Designing an antibody Fv against cytidine deaminase

The target is cytidine deaminase from Pseudomonadota, an enzyme that converts cytidine to uridine.

Target sequence: MPNSAPQTSERSLSEHDLVAAVKEAQKQAYAPYSNFPVGAVIRTASGQIFSGCNVENASYPEGTCAEAGAIANMVMHGGRDIAEIYVIGNGDGLVSPCGGCRQRIREFSNPNTTIHICGPEGVRKVITISELLPYSFGPEHLIPKQAG

Starting heavy and light variable domains: VH: EVQLQQSGPELVQPGASVKISCKTSGYNFNTAFIHWVKQSHGKSLEWIGGIWLSDGSKSYKQSFKDKATLTVDKSSSTAYMELNSLTSEDSAVYYCATSELLYWGQGTLVTVSA VL: DILLTQSPAILSVSPGERVSFSCRASQSVLTRLHWFQQRINGSPRLLIEYASQSLSGIPSRFSGSGSGTDFTLTINSVESEDIADYYCQQSVEMPRTFGSGTKLEIK

The site spans a helical face from Glu15 to Lys23, a loop bearing Pro120 and Glu121, and a strand through Arg124, Lys125 and Val126. Numbering is sequential along each chain. Antibody residues are marked heavy or light, and all others belong to the target. Every structure and outcome here is a computed estimate, and nothing has been measured. Each design is compared with the parent sequence, meaning the best so far.

What does light Y50F do in CDR-L2?

Result: It performs on a par with the parent sequence in silico. Light Tyr50 only grazes target Glu15, and phenylalanine makes no lasting contact, so the hydroxyl seems dispensable. The parent sequence stays.

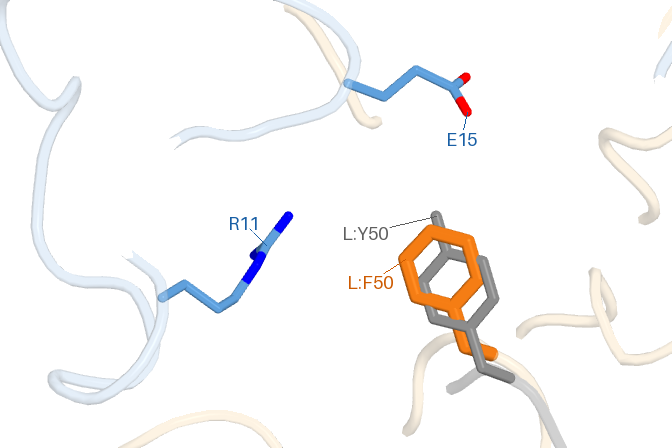
Light Y50F near target Arg11 and Glu15, with the old side chain gray, the new one orange and target residues blue. Here and below, any dashes link polar atoms that lie close in one sampled model; a bond that most other predictions lack is treated as absent in the text.

What happens with heavy N30K and light V92F?

Result: The pair underperforms badly in silico and is dropped. Heavy Asn30 has no steady contact, while light Val92 rests against target Val126 and hydrogen-bonds to it backbone to backbone. A bulky ring might disturb that pairing, but the design cannot be placed reliably on the target.

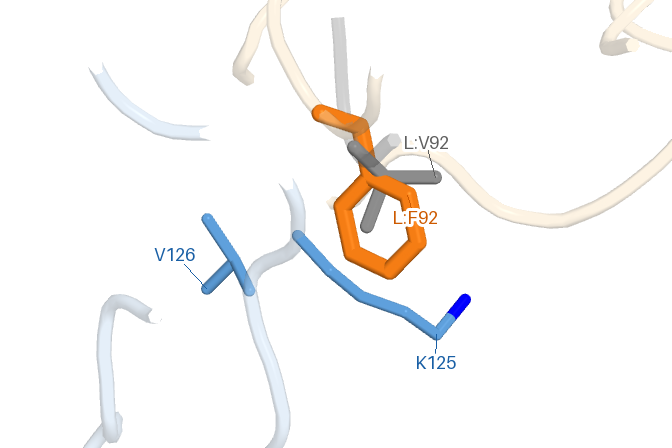
Light V92F beside target Lys125 and Val126.

How do heavy T31S, heavy D55P and light E93Y fare?

Result: This design underperforms by a wide margin in silico and is discarded. Heavy Thr31 only brushes the helix, but heavy Asp55 and light Glu93 form salt bridges with target Lys23 and Lys125, respectively. Removing those charges may be costly, although the new binding geometry is too uncertain to tell.

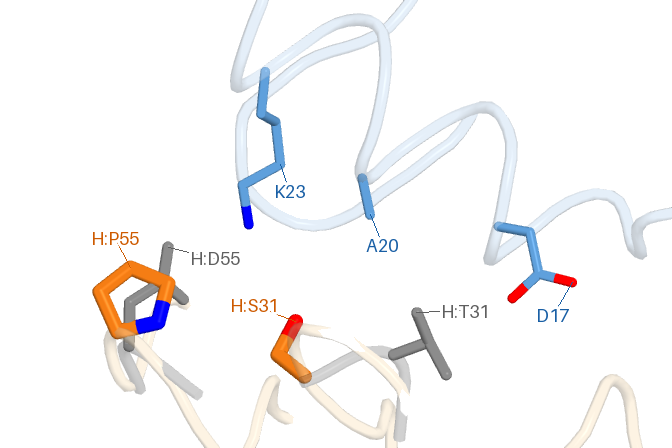
Heavy T31S and D55P, laid onto the parent's pose, near target Asp17, Ala20 and Lys23.

What about heavy S59G in CDR-H2?

Result: It outperforms in silico and becomes the parent sequence. Heavy Ser59 lies against target Glu121, which glycine scarcely reaches, and light Met94 now packs against Glu121 and Gly122. Removing the side chain may let the target loop settle nearer the light chain.

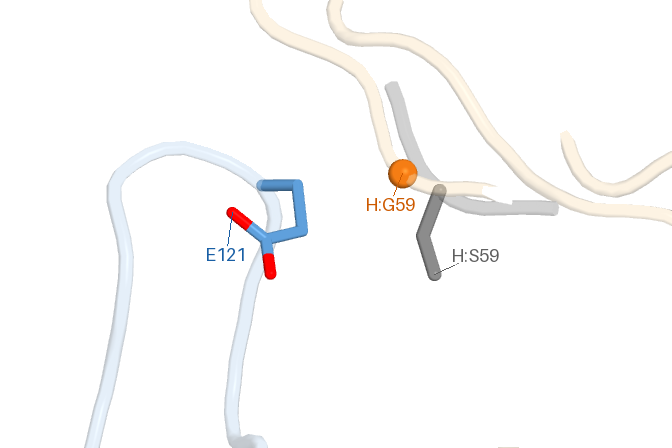
Heavy S59G beside target Glu121.

What follows from heavy G56S and S99N?

Result: Together they outperform in silico, and both are kept. Heavy position 56 has no steady contact before or after. Heavy Asn99 preserves serine's packing against target His16 and adds a hydrogen bond to it. Heavy Glu100 gains a hydrogen bond to the Glu15 backbone and escapes that residue's like charge. A better polar fit is plausible, though neither substitution is tried alone.

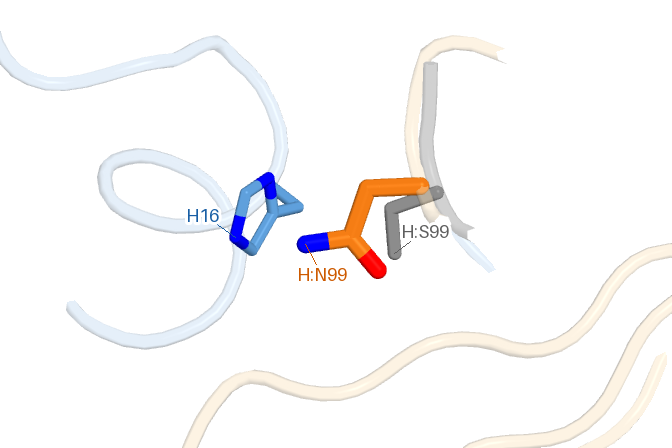
Heavy S99N beside target His16.

How do heavy S57R, light L30F and light R96Y compare?

Result: In silico, the combination underperforms severely and is set aside. Heavy Arg57 retains packing on target Pro120 and hydrogen-bonds to Gln26, but lies against the positive Lys23. Light Phe30 covers Val126 and Thr128 as leucine does. Light Tyr96 loses arginine's salt bridge with Glu15, while heavy Trp52 loses contact with Glu121. Poorer charge matching may explain the decline.

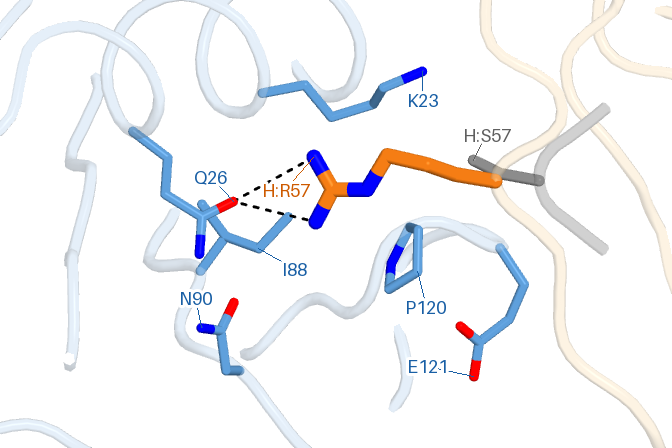
Heavy S57R near target Lys23, Gln26, Pro120 and Glu121.

What is the effect of heavy S57I and E100A?

Result: The design underperforms in silico, leaving the parent sequence in place. Heavy Ile57 meets target Pro120 just as serine does. Heavy Ala100, however, cannot make glutamate's hydrogen bonds with Ser14, Glu15 and His16, probably the costlier change. An acidic side chain suits the start of a helix, where backbone NH groups are exposed.

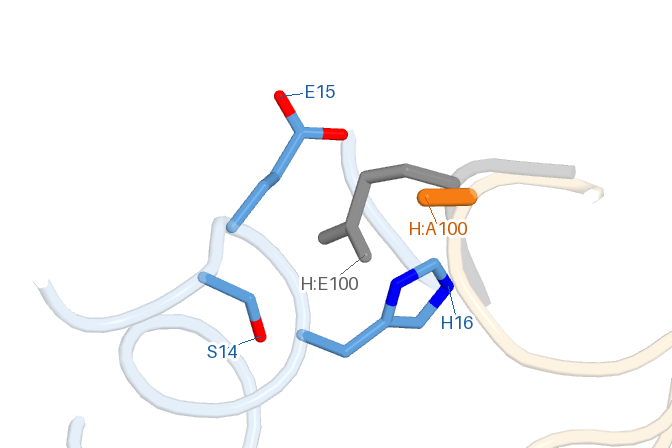
Heavy E100A beside target Ser14, Glu15 and His16.

Where do heavy F33L, heavy K58Q and light V92N lead?

Result: They match the parent sequence in silico and are not adopted. Both heavy positions only skim target Glu121, before and after. Light Asn92 keeps the backbone pairing with Val126 and trades packing for another hydrogen bond. That pairing may matter more than a hydrophobic side chain.

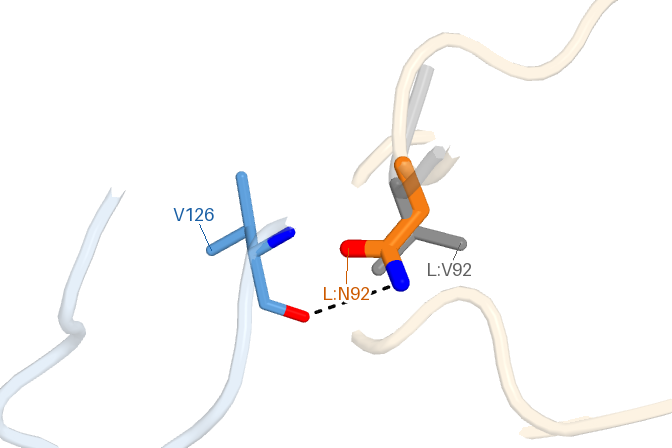
Light V92N beside target Val126.

What comes of heavy D55R and E100D?

Result: These substitutions underperform sharply in silico and are dropped. Heavy Arg55 exchanges the salt bridge with target Lys23 for one with Glu24, close to the positive Lys27. Heavy Asp100 loses glutamate's hold on Ser14, Glu15 and His16. It has the same charge but is one carbon shorter, suggesting that reach matters.

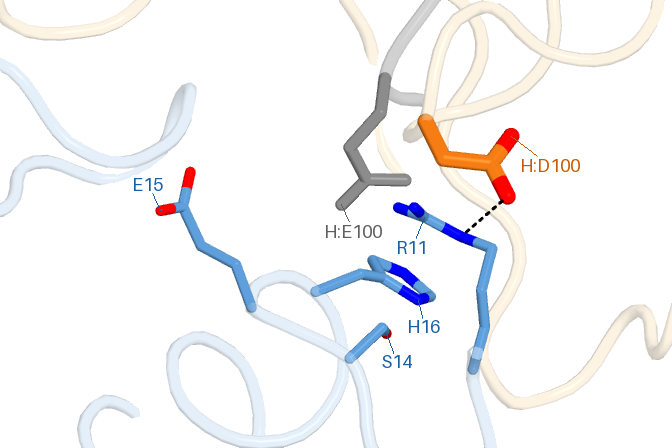
Heavy E100D near target Arg11, Ser14, Glu15 and His16.

How do heavy S57D, heavy L102D and light M94S perform?

Result: The design outperforms in silico and takes over as the parent sequence. Heavy Asp57 keeps the packing on target Pro120 and adds a salt bridge with Lys23, which heavy Trp52 now also touches. Heavy position 102 has no steady contact either way. Light Ser94 gives up methionine's packing on Gly122 and Val123 but retains the backbone hydrogen bond with Arg124. The added charge pairing may outweigh the losses, though its share is not isolated.

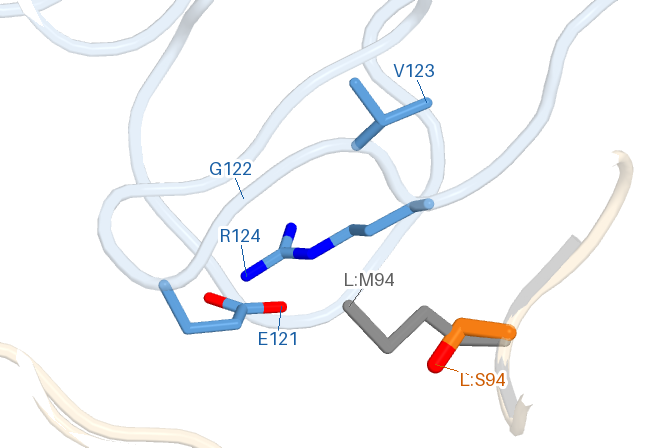
Light M94S beside target Glu121, Gly122, Val123 and Arg124.

What does heavy K58N change?

Result: Performance holds level in silico, and the parent sequence stays. Lysine and asparagine both make only glancing contact with target Glu121, so the positive charge seems to contribute little.

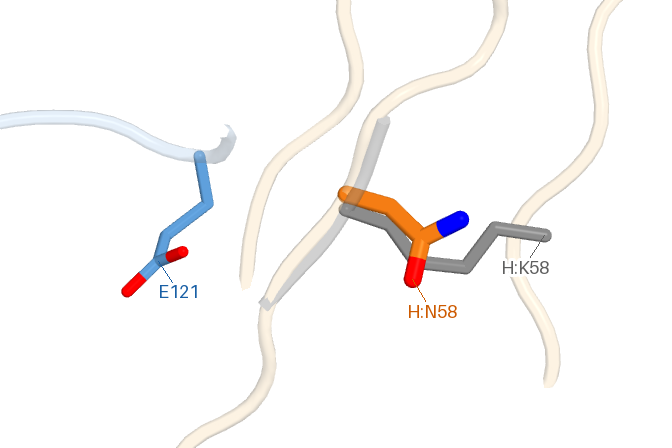
Heavy K58N near target Glu121.

And heavy K58H?

Result: It too ties in silico and is not kept. Histidine hardly meets target Glu121 any more than lysine does, suggesting a tolerant position at the interface's edge.

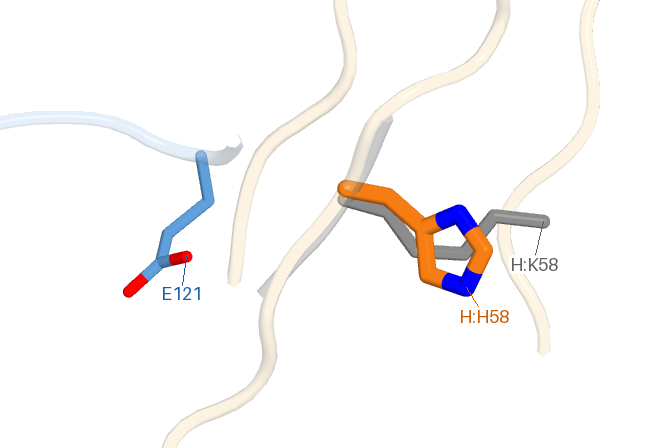
Heavy K58H near target Glu121.

What happens with heavy W52Y, light L30Y and light E93D?

Result: The parent sequence stays, as this design underperforms in silico. Heavy Trp52 spans target His16, Val19, Ala20 and Lys23 and hydrogen-bonds to the Pro120 backbone, whereas tyrosine packs only against Val19 and Glu121. Light Tyr30 extends leucine's contact with Thr128 to Ile127 and Glu131, and light Asp93 preserves the Lys125 salt bridge. Reduced coverage of the helix is the likeliest cost.

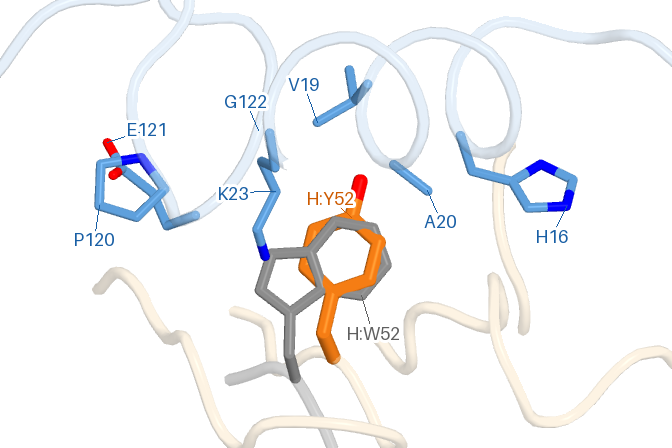
Heavy W52Y among target His16, Val19, Ala20, Lys23 and Pro120.

How about heavy D57S with light E93Y?

Result: This pair underperforms in silico and is discarded. Heavy Ser57 offers target Lys23 a hydrogen bond in place of a salt bridge, and light Tyr93 replaces the Lys125 salt bridge with packing. Neutral partners seem to suit these lysines less well, though either substitution could dominate.

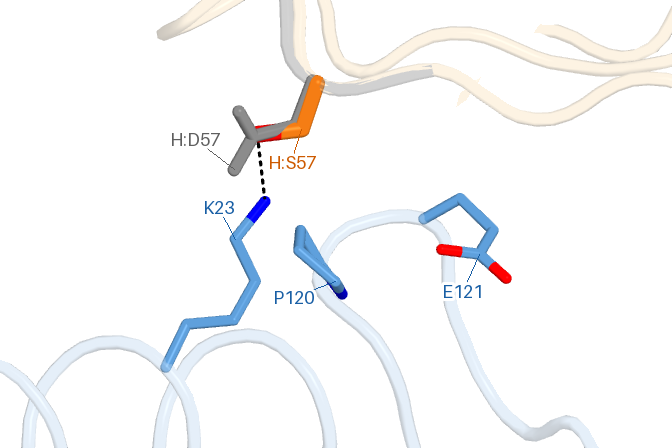
Heavy D57S near target Lys23, Pro120 and Glu121.

What do heavy K58D, heavy G59D and light L30V do?

Result: In silico they underperform greatly, and none is kept. Heavy position 58 remains peripheral, and light Val30 touches target Thr128 as leucine does. Heavy Asp59 presses a negative charge against Glu121, where glycine leaves room. Repulsion and crowding are plausible causes.

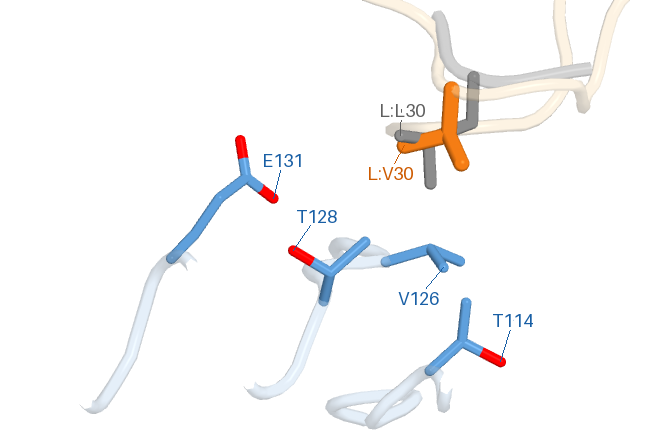
Light L30V near target Thr114, Val126, Thr128 and Glu131.

What is the effect of heavy W52L?

Result: It underperforms in silico and is dropped. Of tryptophan's contacts, leucine keeps only target Lys23. Heavy Phe33 now packs against His16 and Val19, but light Arg96 loses its Glu15 salt bridge. This lone substitution suggests that the broad indole ring and its hydrogen bond are hard to replace.

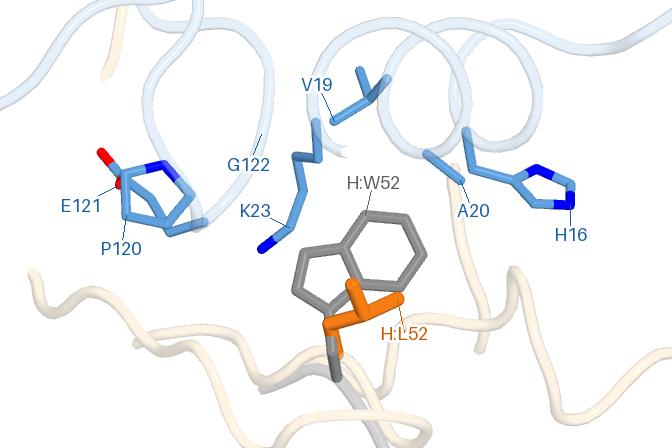
Heavy W52L among target His16, Val19, Ala20, Lys23 and Pro120.

The best design carries heavy G56S, S57D, S59G, S99N and L102D, plus light M94S. It far outperforms the start in silico, with a confidently predicted interface.

Final sequence: VH: EVQLQQSGPELVQPGASVKISCKTSGYNFNTAFIHWVKQSHGKSLEWIGGIWLSDSDKGYKQSFKDKATLTVDKSSSTAYMELNSLTSEDSAVYYCATNELDYWGQGTLVTVSA VL: DILLTQSPAILSVSPGERVSFSCRASQSVLTRLHWFQQRINGSPRLLIEYASQSLSGIPSRFSGSGSGTDFTLTINSVESEDIADYYCQQSVESPRTFGSGTKLEIK

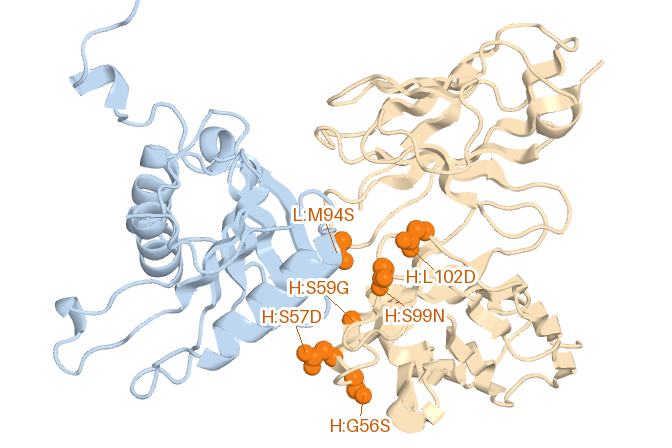
The final complex, with the target pale blue, the antibody pale orange and side chains that differ from the start as orange spheres.

What does this target want from a binder? The predictions favor tryptophan at heavy 52 across the helix, glutamate at heavy 100 reaching its first turn, and glycine at heavy 59 beside target Glu121. Asparagine at heavy 99, against His16, belongs to a favored pair. They also favor matched charges: heavy Asp55 and Asp57 for Lys23, an acid at light 93 for Lys125, and light Arg32 and Arg96 for Glu15. Light 92 and 94 pair with the target strand through their backbones and accept modest side chains.

The predictions discourage a smaller side chain at heavy 52. With less certainty, since these changes come in combinations, they also discourage shortening heavy 100, placing positive charge near target Lys23 or negative charge against Glu121, removing salt bridges, and putting a bulky ring at light 92.